The target is FtsH, an ATP-dependent metalloprotease from the cyanobacterium Calothrix sp. PCC 6303; FtsH proteases are anchored in membranes, where they degrade damaged or unneeded proteins. The chain modelled here may be only one domain of it.

Target sequence: MQRLLTIIILLTLSGCIQKPVMPRETWEYGRFVQEVKNGKVEKVSLTSDRTTAIVKVKQDPDLKEVSLIQDPNLINILSQNEVDLSILPPSDR

The binder is a nanobody, a single antibody domain that reaches its target mainly through three loops, CDR1, CDR2 and CDR3. Residues are numbered sequentially along each chain, not by an antibody scheme.

Starting binder: QVQLVESGGGLVQVGGSLRLSCVVSGSIFSGALIGWYRQAPGKRREMVADIFSDGDSIYAGSVKGRFTISRDNAKKTSYLQMNNVKPEDTGVYYCRLIAESSYWGQGTQVTVSS

Structure prediction before any mutation:
């Protein structure tokens, strides 16, 4: 009496279809400061580690990302140009 | 652990309305930026709307005046009210929580029938 072993080969489609991450438009720090002083920036959200700013430009639906440098004058520049400043919460791993 | 769950997708007739919800679990919500994105078949994922922690909002030109993003910080929930929907609004809608890093939901399908 032979038992038929049905080998079901499950072809696992390793479809690691990662959801696409759309790159955010980036500004260099110098451009960012210039746009702030020109009155083009409405809001800035800083990451809690102060490495990155998310920037809302007036009348522009595209948020900008800025890699920050250590500039002790940044907060004064934002305040003097009436930029709405906020802090994003830290990421949790 | 942060998790986002979208709901409220489905079939809607042209000119109709639909409300999407995104419930965020975990400790991060109140200071975060929330975005809604969509991906139509054969197209790249695109921004639909963003809402800041203070309720200030931004819309893509294609949905401005028809869609409304809102948030309820107490419920850790964002809503996308879709009015006067068009065939071009068909796609998978994703919510995004923007903190120091970004977190995405799994998406909810919206299909606009003529």

The site on the target combines strands and loops. Its strands offer the charged residues E42, K43, K56, E65 and D84, along with S45 and the greasy I54. Its loops offer P20 to P23, the polar run T47 to T51, a patch around P61 and L63, and the stretch L88 to D92, rich in proline. In the starting model, the binder's CDR1 lay on the L88 to D92 loop, CDR2 covered K43, K56, P61 and L63, and CDR3 ran along D49 and P89 to D92. Every structure and every change in binding described below was computed, not measured. Each mutant was compared with the current lead, the best design up to that point.

The first mutant carried three substitutions: G31E in CDR1, D54L in CDR2 and S101A in CDR3. With them applied, binding to the target was presumably much reduced, and the starting design remained the current lead. G31 had only grazed I87, L88 and P89, but D54 had formed a salt bridge with K43, despite sitting near the like-charged D84, and S101 had hydrogen-bonded to S91. The model found no reliable placement for the mutant. Leucine cannot pair with a lysine's charge, which may have contributed, but the three changes cannot be separated.

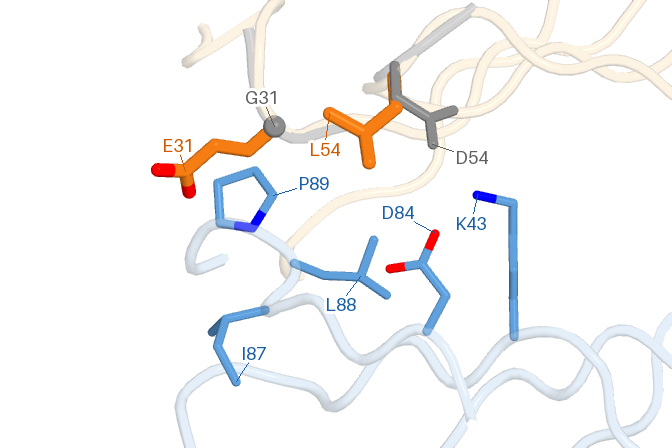
G31E and D54L near target residues K43, D84, I87, L88 and P89, with the old side chains in gray, the new ones in orange and the target's residues in blue; the mutant is laid onto the earlier design's pose. Each close-up shows one of several predicted models, with close polar atoms joined by dashes; the discussion ignores those that don't recur across predictions.

The next mutant carried S102Y, in CDR3. Its predicted effect on binding was favorable, and it became the current lead. S102 had made no lasting contact with the target. Y102 hydrogen-bonded to R24 and E65 and lay against R24. The likely reason is reach: tyrosine is large and aromatic yet still has a polar group, which suits a spot lined with charged residues.

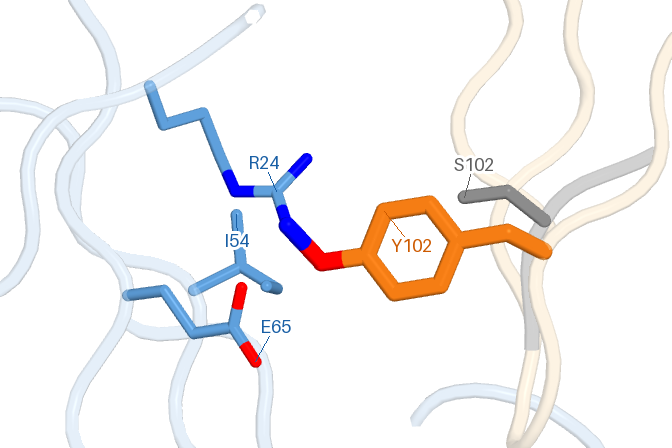
S102Y near target residues R24, I54 and E65.

I28T, in CDR1, followed. The target was predicted to be bound worse than by the current lead, which was kept. I28 had rested on P89 and D92, and T28 kept only P89. Elsewhere, I98 and Y102 picked up contacts with I54, while Q1 and V2 lost theirs with D92. Threonine is smaller and more polar than isoleucine, so it probably covered this proline surface less well.

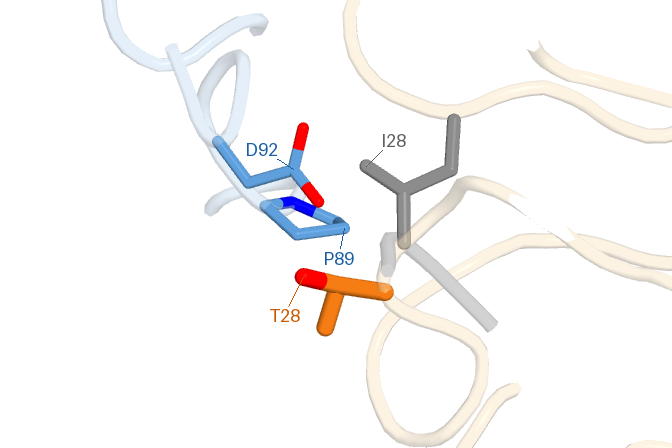
I28T near target residues P89 and D92, with the old binder laid onto the new pose.

Another mutant carried I58N, in CDR2. With this change the binder was expected to bind the target much worse, so the lead stood. I58 had been packed against K56, P61 and L63. With N58 the model no longer gave a dependable pose. Asparagine is polar, and the inference is that it could not replace a greasy side chain beside P61 and L63.

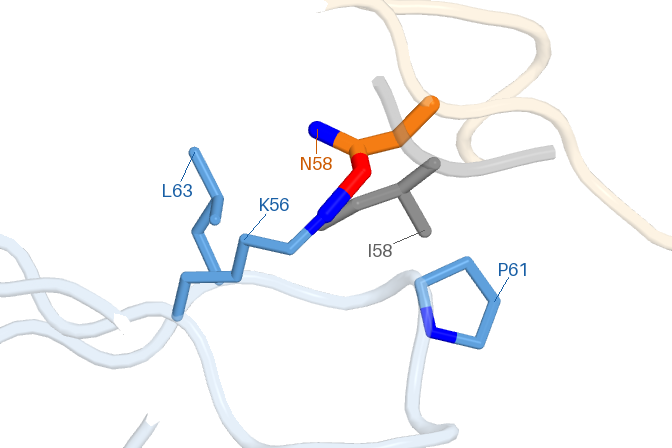
I58N near target residues K56, P61 and L63.

Three substitutions came together next: I28T, I58N and Y102S. Binding was presumably much reduced, and the lead was unchanged. The binder settled in a different pose, in which T28 had no steady partner, N58 lay against P72, and S102 merely brushed D84 and L85. All three larger side chains had been making contacts before, so the loss may reflect their combined removal, with no way to apportion it.

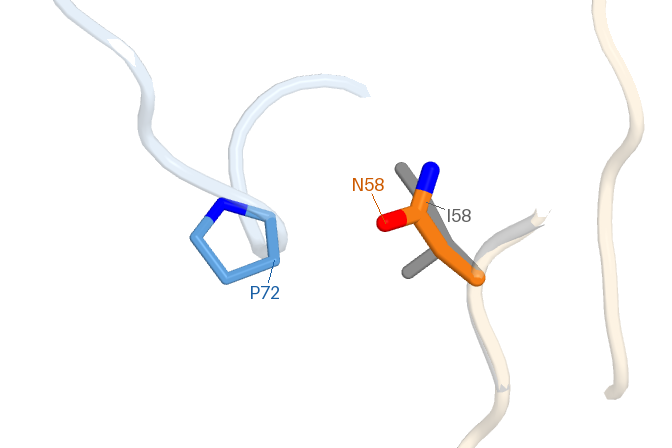
I58N near target residue P72, with the old binder laid onto the new pose.

The following mutant paired S30D, in CDR1, with I58N. The predicted effect on binding was unfavorable, and the lead was retained. S30 had no lasting contact, and D30 only skimmed P89. N58 still touched K56 but lost P61 and L63, which again suggests that a polar side chain suits this greasy patch poorly. The drop was smaller than for I58N alone, and the contacts do not explain why.

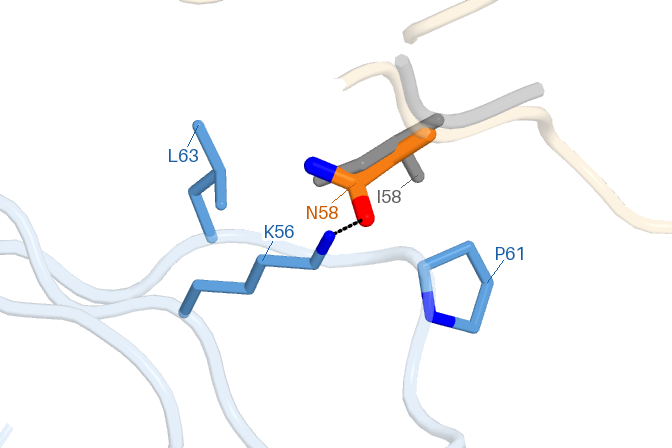
I58N near target residues K56, P61 and L63.

G26H, S27H and L33I, all in CDR1, were then made together. The target was predicted to be bound better than by the current lead, and this mutant took its place. G26 and S27 had only grazed D92, and neither new histidine made a steady contact. L33 had lightly touched I54, L63 and L88, whereas I33 packed firmly on I54 and L88. R45 also gained M22 and I98 gained I54, while A32 lost P89. Better greasy packing at I33 is a plausible contributor, though no mutant isolated it.

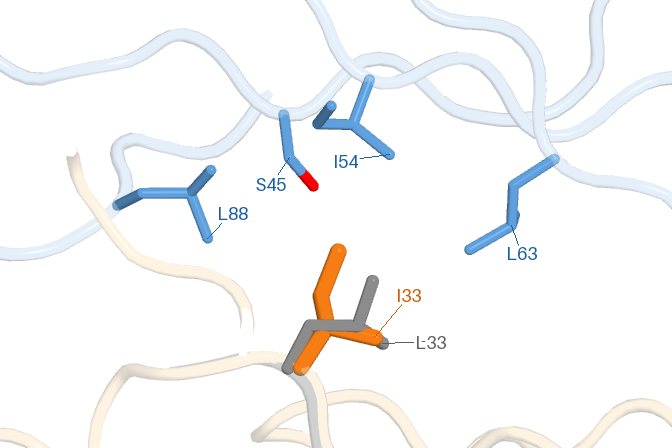
L33I near target residues S45, I54, L63 and L88.

E100Q and S101H, neighbors in CDR3, were tested as a pair. With both in place the binder was expected to bind the target better, and the pair joined the current lead. E100 had sat close to the like-charged D49 while its side chain hydrogen-bonded to the backbone of S91. Q100 hydrogen-bonded instead to S48 and D49, both side chains and backbone, and kept its packing on D49, P90 and S91 and its backbone pairing with P89. H101 gave up the hydrogen bonds S101 had made to S91 but packed on that residue. Removing a negative charge beside D49 probably helped, though the two changes were not separated.

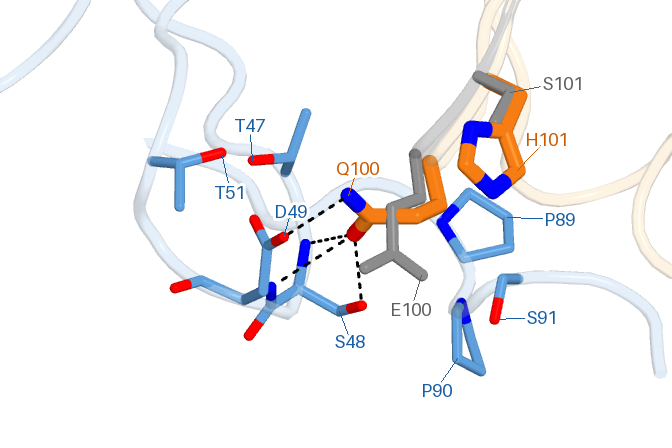
E100Q and S101H near target residues T47, S48, D49, T51, P89, P90 and S91.

The next mutant combined I58N and Y102S. Binding was presumably reduced, and the lead did not change. N58 hydrogen-bonded to K56 and lay against it but lost P61 and L63. In the lead, Y102 had packed on M22 and hydrogen-bonded to E65; S102 reached nothing steadily. Q100 also lost its hydrogen bonds to the backbone of S48 and D49. A new polar contact with K56 apparently did not make up for these losses.

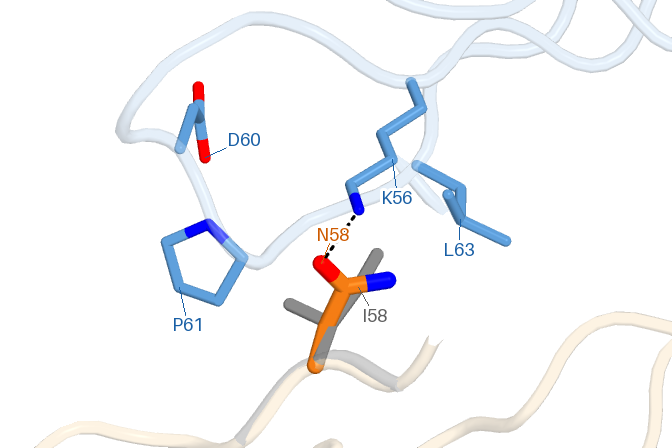
I58N near target residues K56, D60, P61 and L63.

G31W, D54Y and Y59A were made together, the first in CDR1 and the others in CDR2. Their predicted effect on binding was strongly unfavorable, and the lead held. G31 had skimmed L88 and P89, D54 had held its salt bridge with K43, and Y59 had lightly touched P61. The mutant had no reliable modelled pose. Tyrosine has no negative charge to offer K43, one possible factor among three.

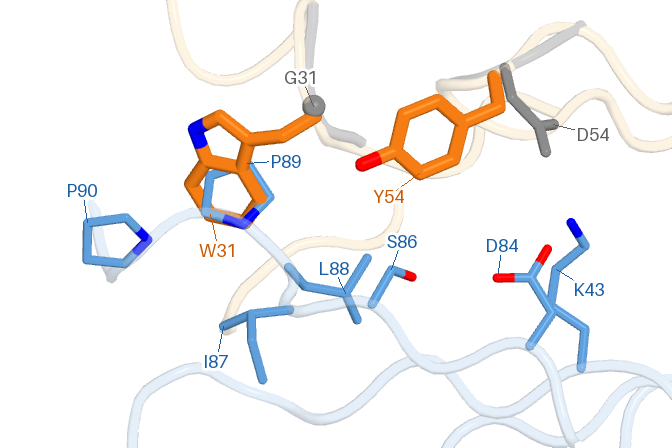
G31W and D54Y near target residues K43, D84, S86, I87, L88, P89 and P90, with the mutant laid onto the earlier design's pose.

F52D, in CDR2, was tried alone. The target was predicted to be bound far worse than by the current lead, which stayed in place. F52 had packed on K43, K56 and L63, and D52 left the model without a trustworthy pose. Aspartate could in principle attract the lysines, but it is small and charged, so it probably could not replace the ring's broad contact, especially with L63.

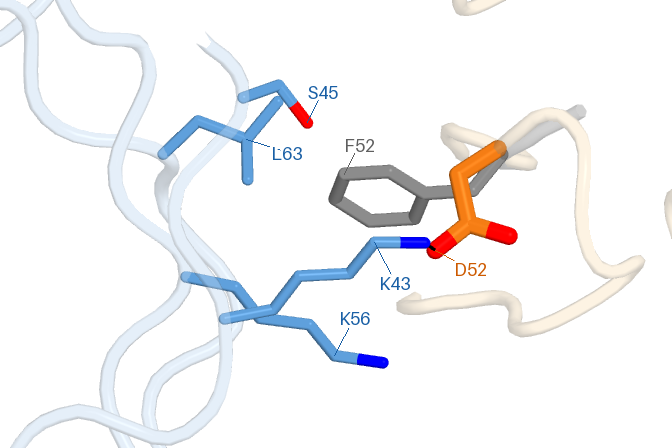
F52D near target residues K43, S45, K56 and L63.

F52W and D54N, both in CDR2, came as a pair. With them the binder was expected to bind the target much worse, and the lead was kept. W52 retained K43, K56 and L63 and added a hydrogen bond to S45. N54 only brushed K43 and D84, its salt bridge gone. The pose shifted, and D56 lost its contacts with K43 and its salt bridge with K56. Weaker charge pairing with the lysines is the likeliest reason, although W52 may have caused part of the shift.

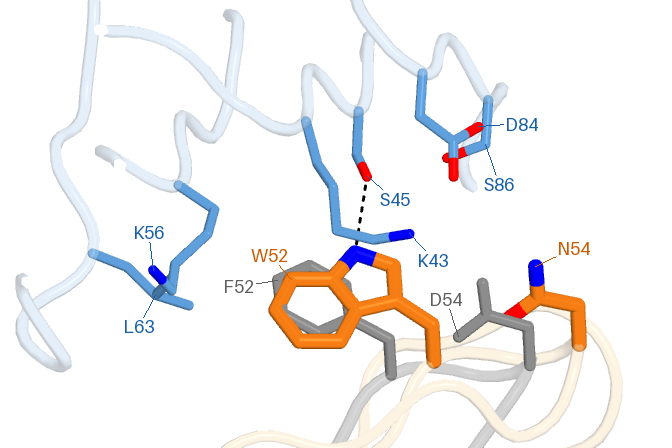
F52W and D54N near target residues K43, S45, K56, L63, D84 and S86.

G31N, in CDR1, was combined with Y102D, in CDR3. Binding was presumably reduced, so the lead stood. N31 packed on P89, and D102 exchanged tyrosine's contacts with M22 and E65 for a salt bridge with R24. The pose shifted, costing I33 and I98 their packing on I54. One charge pair seems not to have repaid the lost contacts, but neither substitution can be blamed alone.

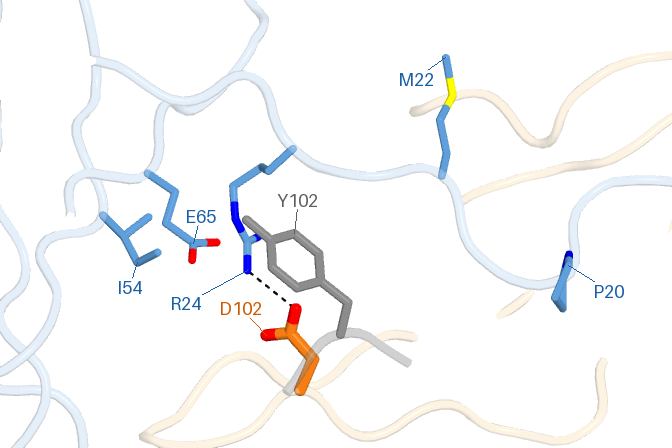
Y102D near target residues P20, M22, R24, I54 and E65.

The next pair was H26N, in CDR1, and F52W, in CDR2. The predicted effect on binding was unfavorable, and the lead was unchanged. In the lead, H26 hydrogen-bonded to D92 and packed on it, and N26 did the same. W52 kept all of F52's partners and gained a hydrogen bond to S45. The listed contacts therefore do not explain the drop.

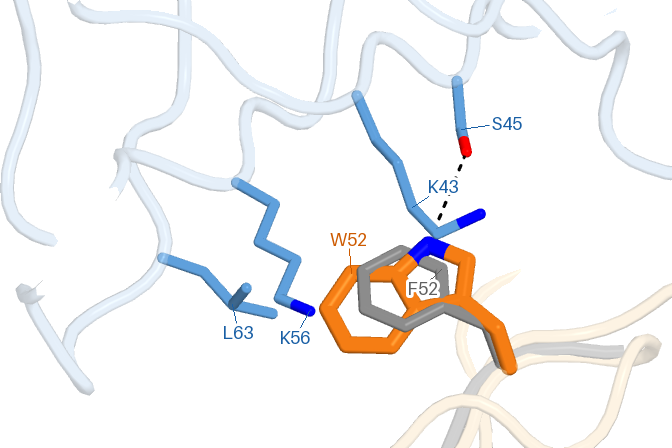
F52W near target residues K43, S45, K56 and L63.

Q100E and Y102S, both in CDR3, were then made together. The target was predicted to be bound far worse than by the current lead, which remained. E100 restored a negative charge beside D49 and lost the hydrogen bonds to S48 and D49, though it regained one to the backbone of S91. S102 lost both M22 and E65. Repulsion at D49 and the missing aromatic ring may both have contributed.

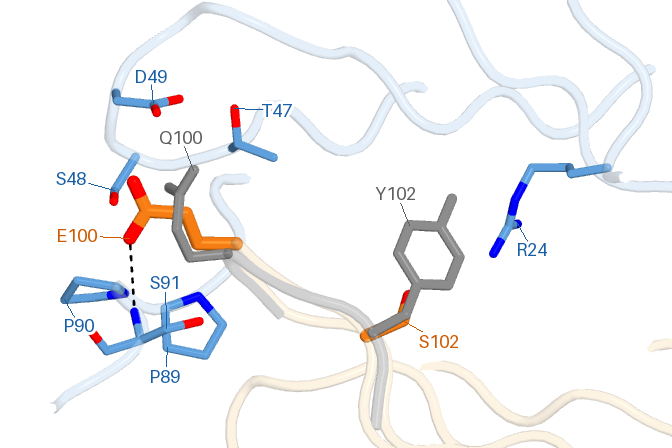
Q100E and Y102S near target residues R24, T47, S48, D49, P89, P90 and S91.

I28P and A32L, both in CDR1, were paired. With these changes the binder was expected to bind the target much worse, and the lead held. P28 only grazed P90 and D92, where I28 had packed on P89. L32 gained firm packing on L88 and P89, yet the pose shifted, A99 lost P89, and Q100 lost its hydrogen bonds to the backbone of S48 and D49. The larger leucine may have displaced its neighbors, but proline could equally have altered the loop.

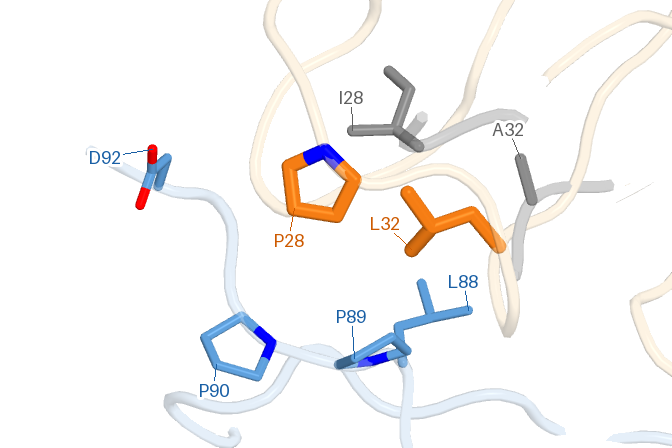
I28P and A32L near target residues L88, P89, P90 and D92.

H26N and I28W, in CDR1, were joined by D56E, in CDR2. Binding was presumably reduced, and the lead did not change. N26 barely touched D92, while W28 spread over P89, P90 and S91. E56 kept its salt bridge with K43 but lost the one with K56. F52 also lost L63, and H101 lost S91. Glutamate has the same charge as aspartate but is longer, which may have disturbed a position serving two lysines; the design cannot show which change mattered most.

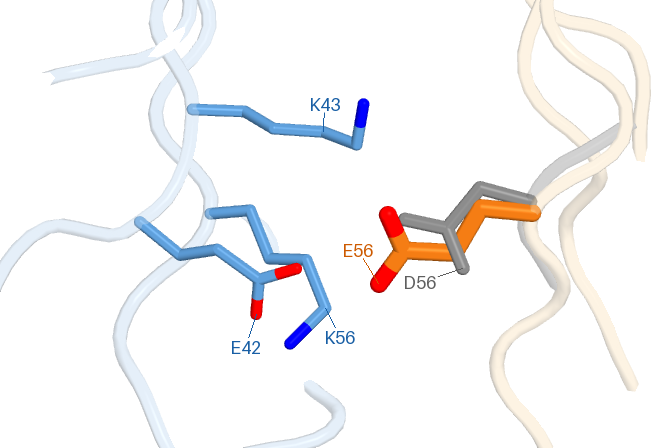
D56E near target residues E42, K43 and K56, with the old binder laid onto the new pose.

H26N was also made alone. Its predicted effect on binding was close to null, and the lead was retained. N26 kept the hydrogen bond to D92 but lost the packing on it, and H101 lost S91. Either polar side chain could apparently serve at this edge. The result also makes F52W the likelier source of the drop when the two were paired, unless they interact.

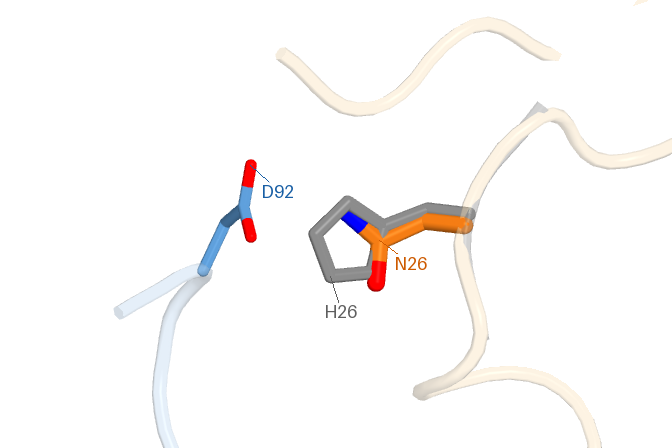
H26N near target residue D92.

S57Y, in CDR2, was a single substitution. The target was predicted to be bound about as well as by the current lead, which stayed as it was. Y57, like S57, only brushed K56. M47 gained P61, while F52 lost L63 and H101 lost S91. The added bulk probably found no real surface to cover.

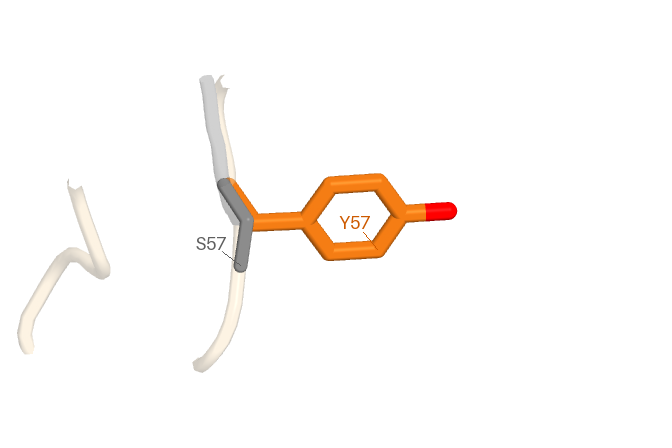
S57Y, with no target residue close enough to be drawn.

The overall best design was therefore the one that combined S102Y, then G26H, S27H and L33I, then E100Q and S101H. It was predicted to bind far better than the starting binder, with a confidently modelled interface. Whether it truly binds is unknown.

Final binder: QVQLVESGGGLVQVGGSLRLSCVVSHHIFSGAIIGWYRQAPGKRREMVADIFSDGDSIYAGSVKGRFTISRDNAKKTSYLQMNNVKPEDTGVYYCRLIAQHYYWGQGTQVTVSS

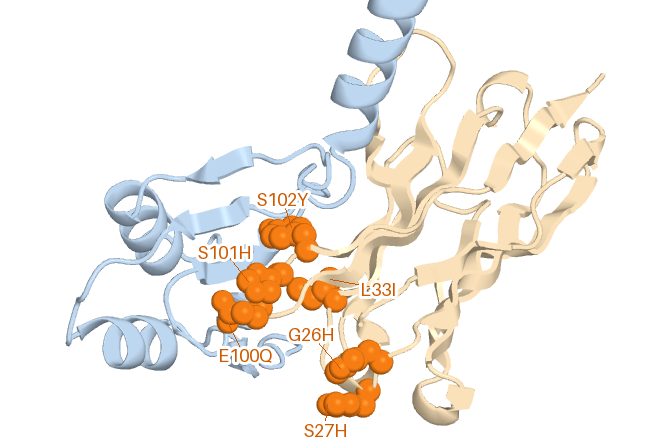
The whole final complex, with the target in pale blue, the binder in pale orange and the side chains that differ from the start as orange spheres.

Taken together, the predictions favor a binder that matches each part of this site with its own chemistry. In CDR2, position 58 wants a greasy side chain against P61 and L63: asparagine was predicted to be worse alone and in every combination. Position 52 wants phenylalanine across K43, K56 and L63. Aspartate alone was strongly disfavored, and tryptophan fell short in both pairs that contained it, despite its extra hydrogen bond. Beside it, D54 and D56 answer the lysines with negative charge. Every mutant that altered either one was predicted to be worse, though always alongside other changes.

In CDR1, isoleucine at 28 suits P89; threonine alone was worse, and proline and tryptophan were worse in company. Isoleucine at 33 packs well on I54 and L88, but its benefit was never isolated. Position 26 tolerates histidine or asparagine near D92.

In CDR3, position 102 wants tyrosine, whose gain over serine was predicted directly; serine and aspartate later appeared only in weaker combinations. At 100, neutral glutamine appears to suit D49 better than glutamate, and histidine at 101 came with it, so their shares remain uncertain.

What to avoid, then, is polar replacement of the greasy contacts, loss of the negative charges facing K43 and K56, and added negative charge beside D49. Extra bulk or one new hydrogen bond is no assurance of a gain if the surrounding contacts are disturbed.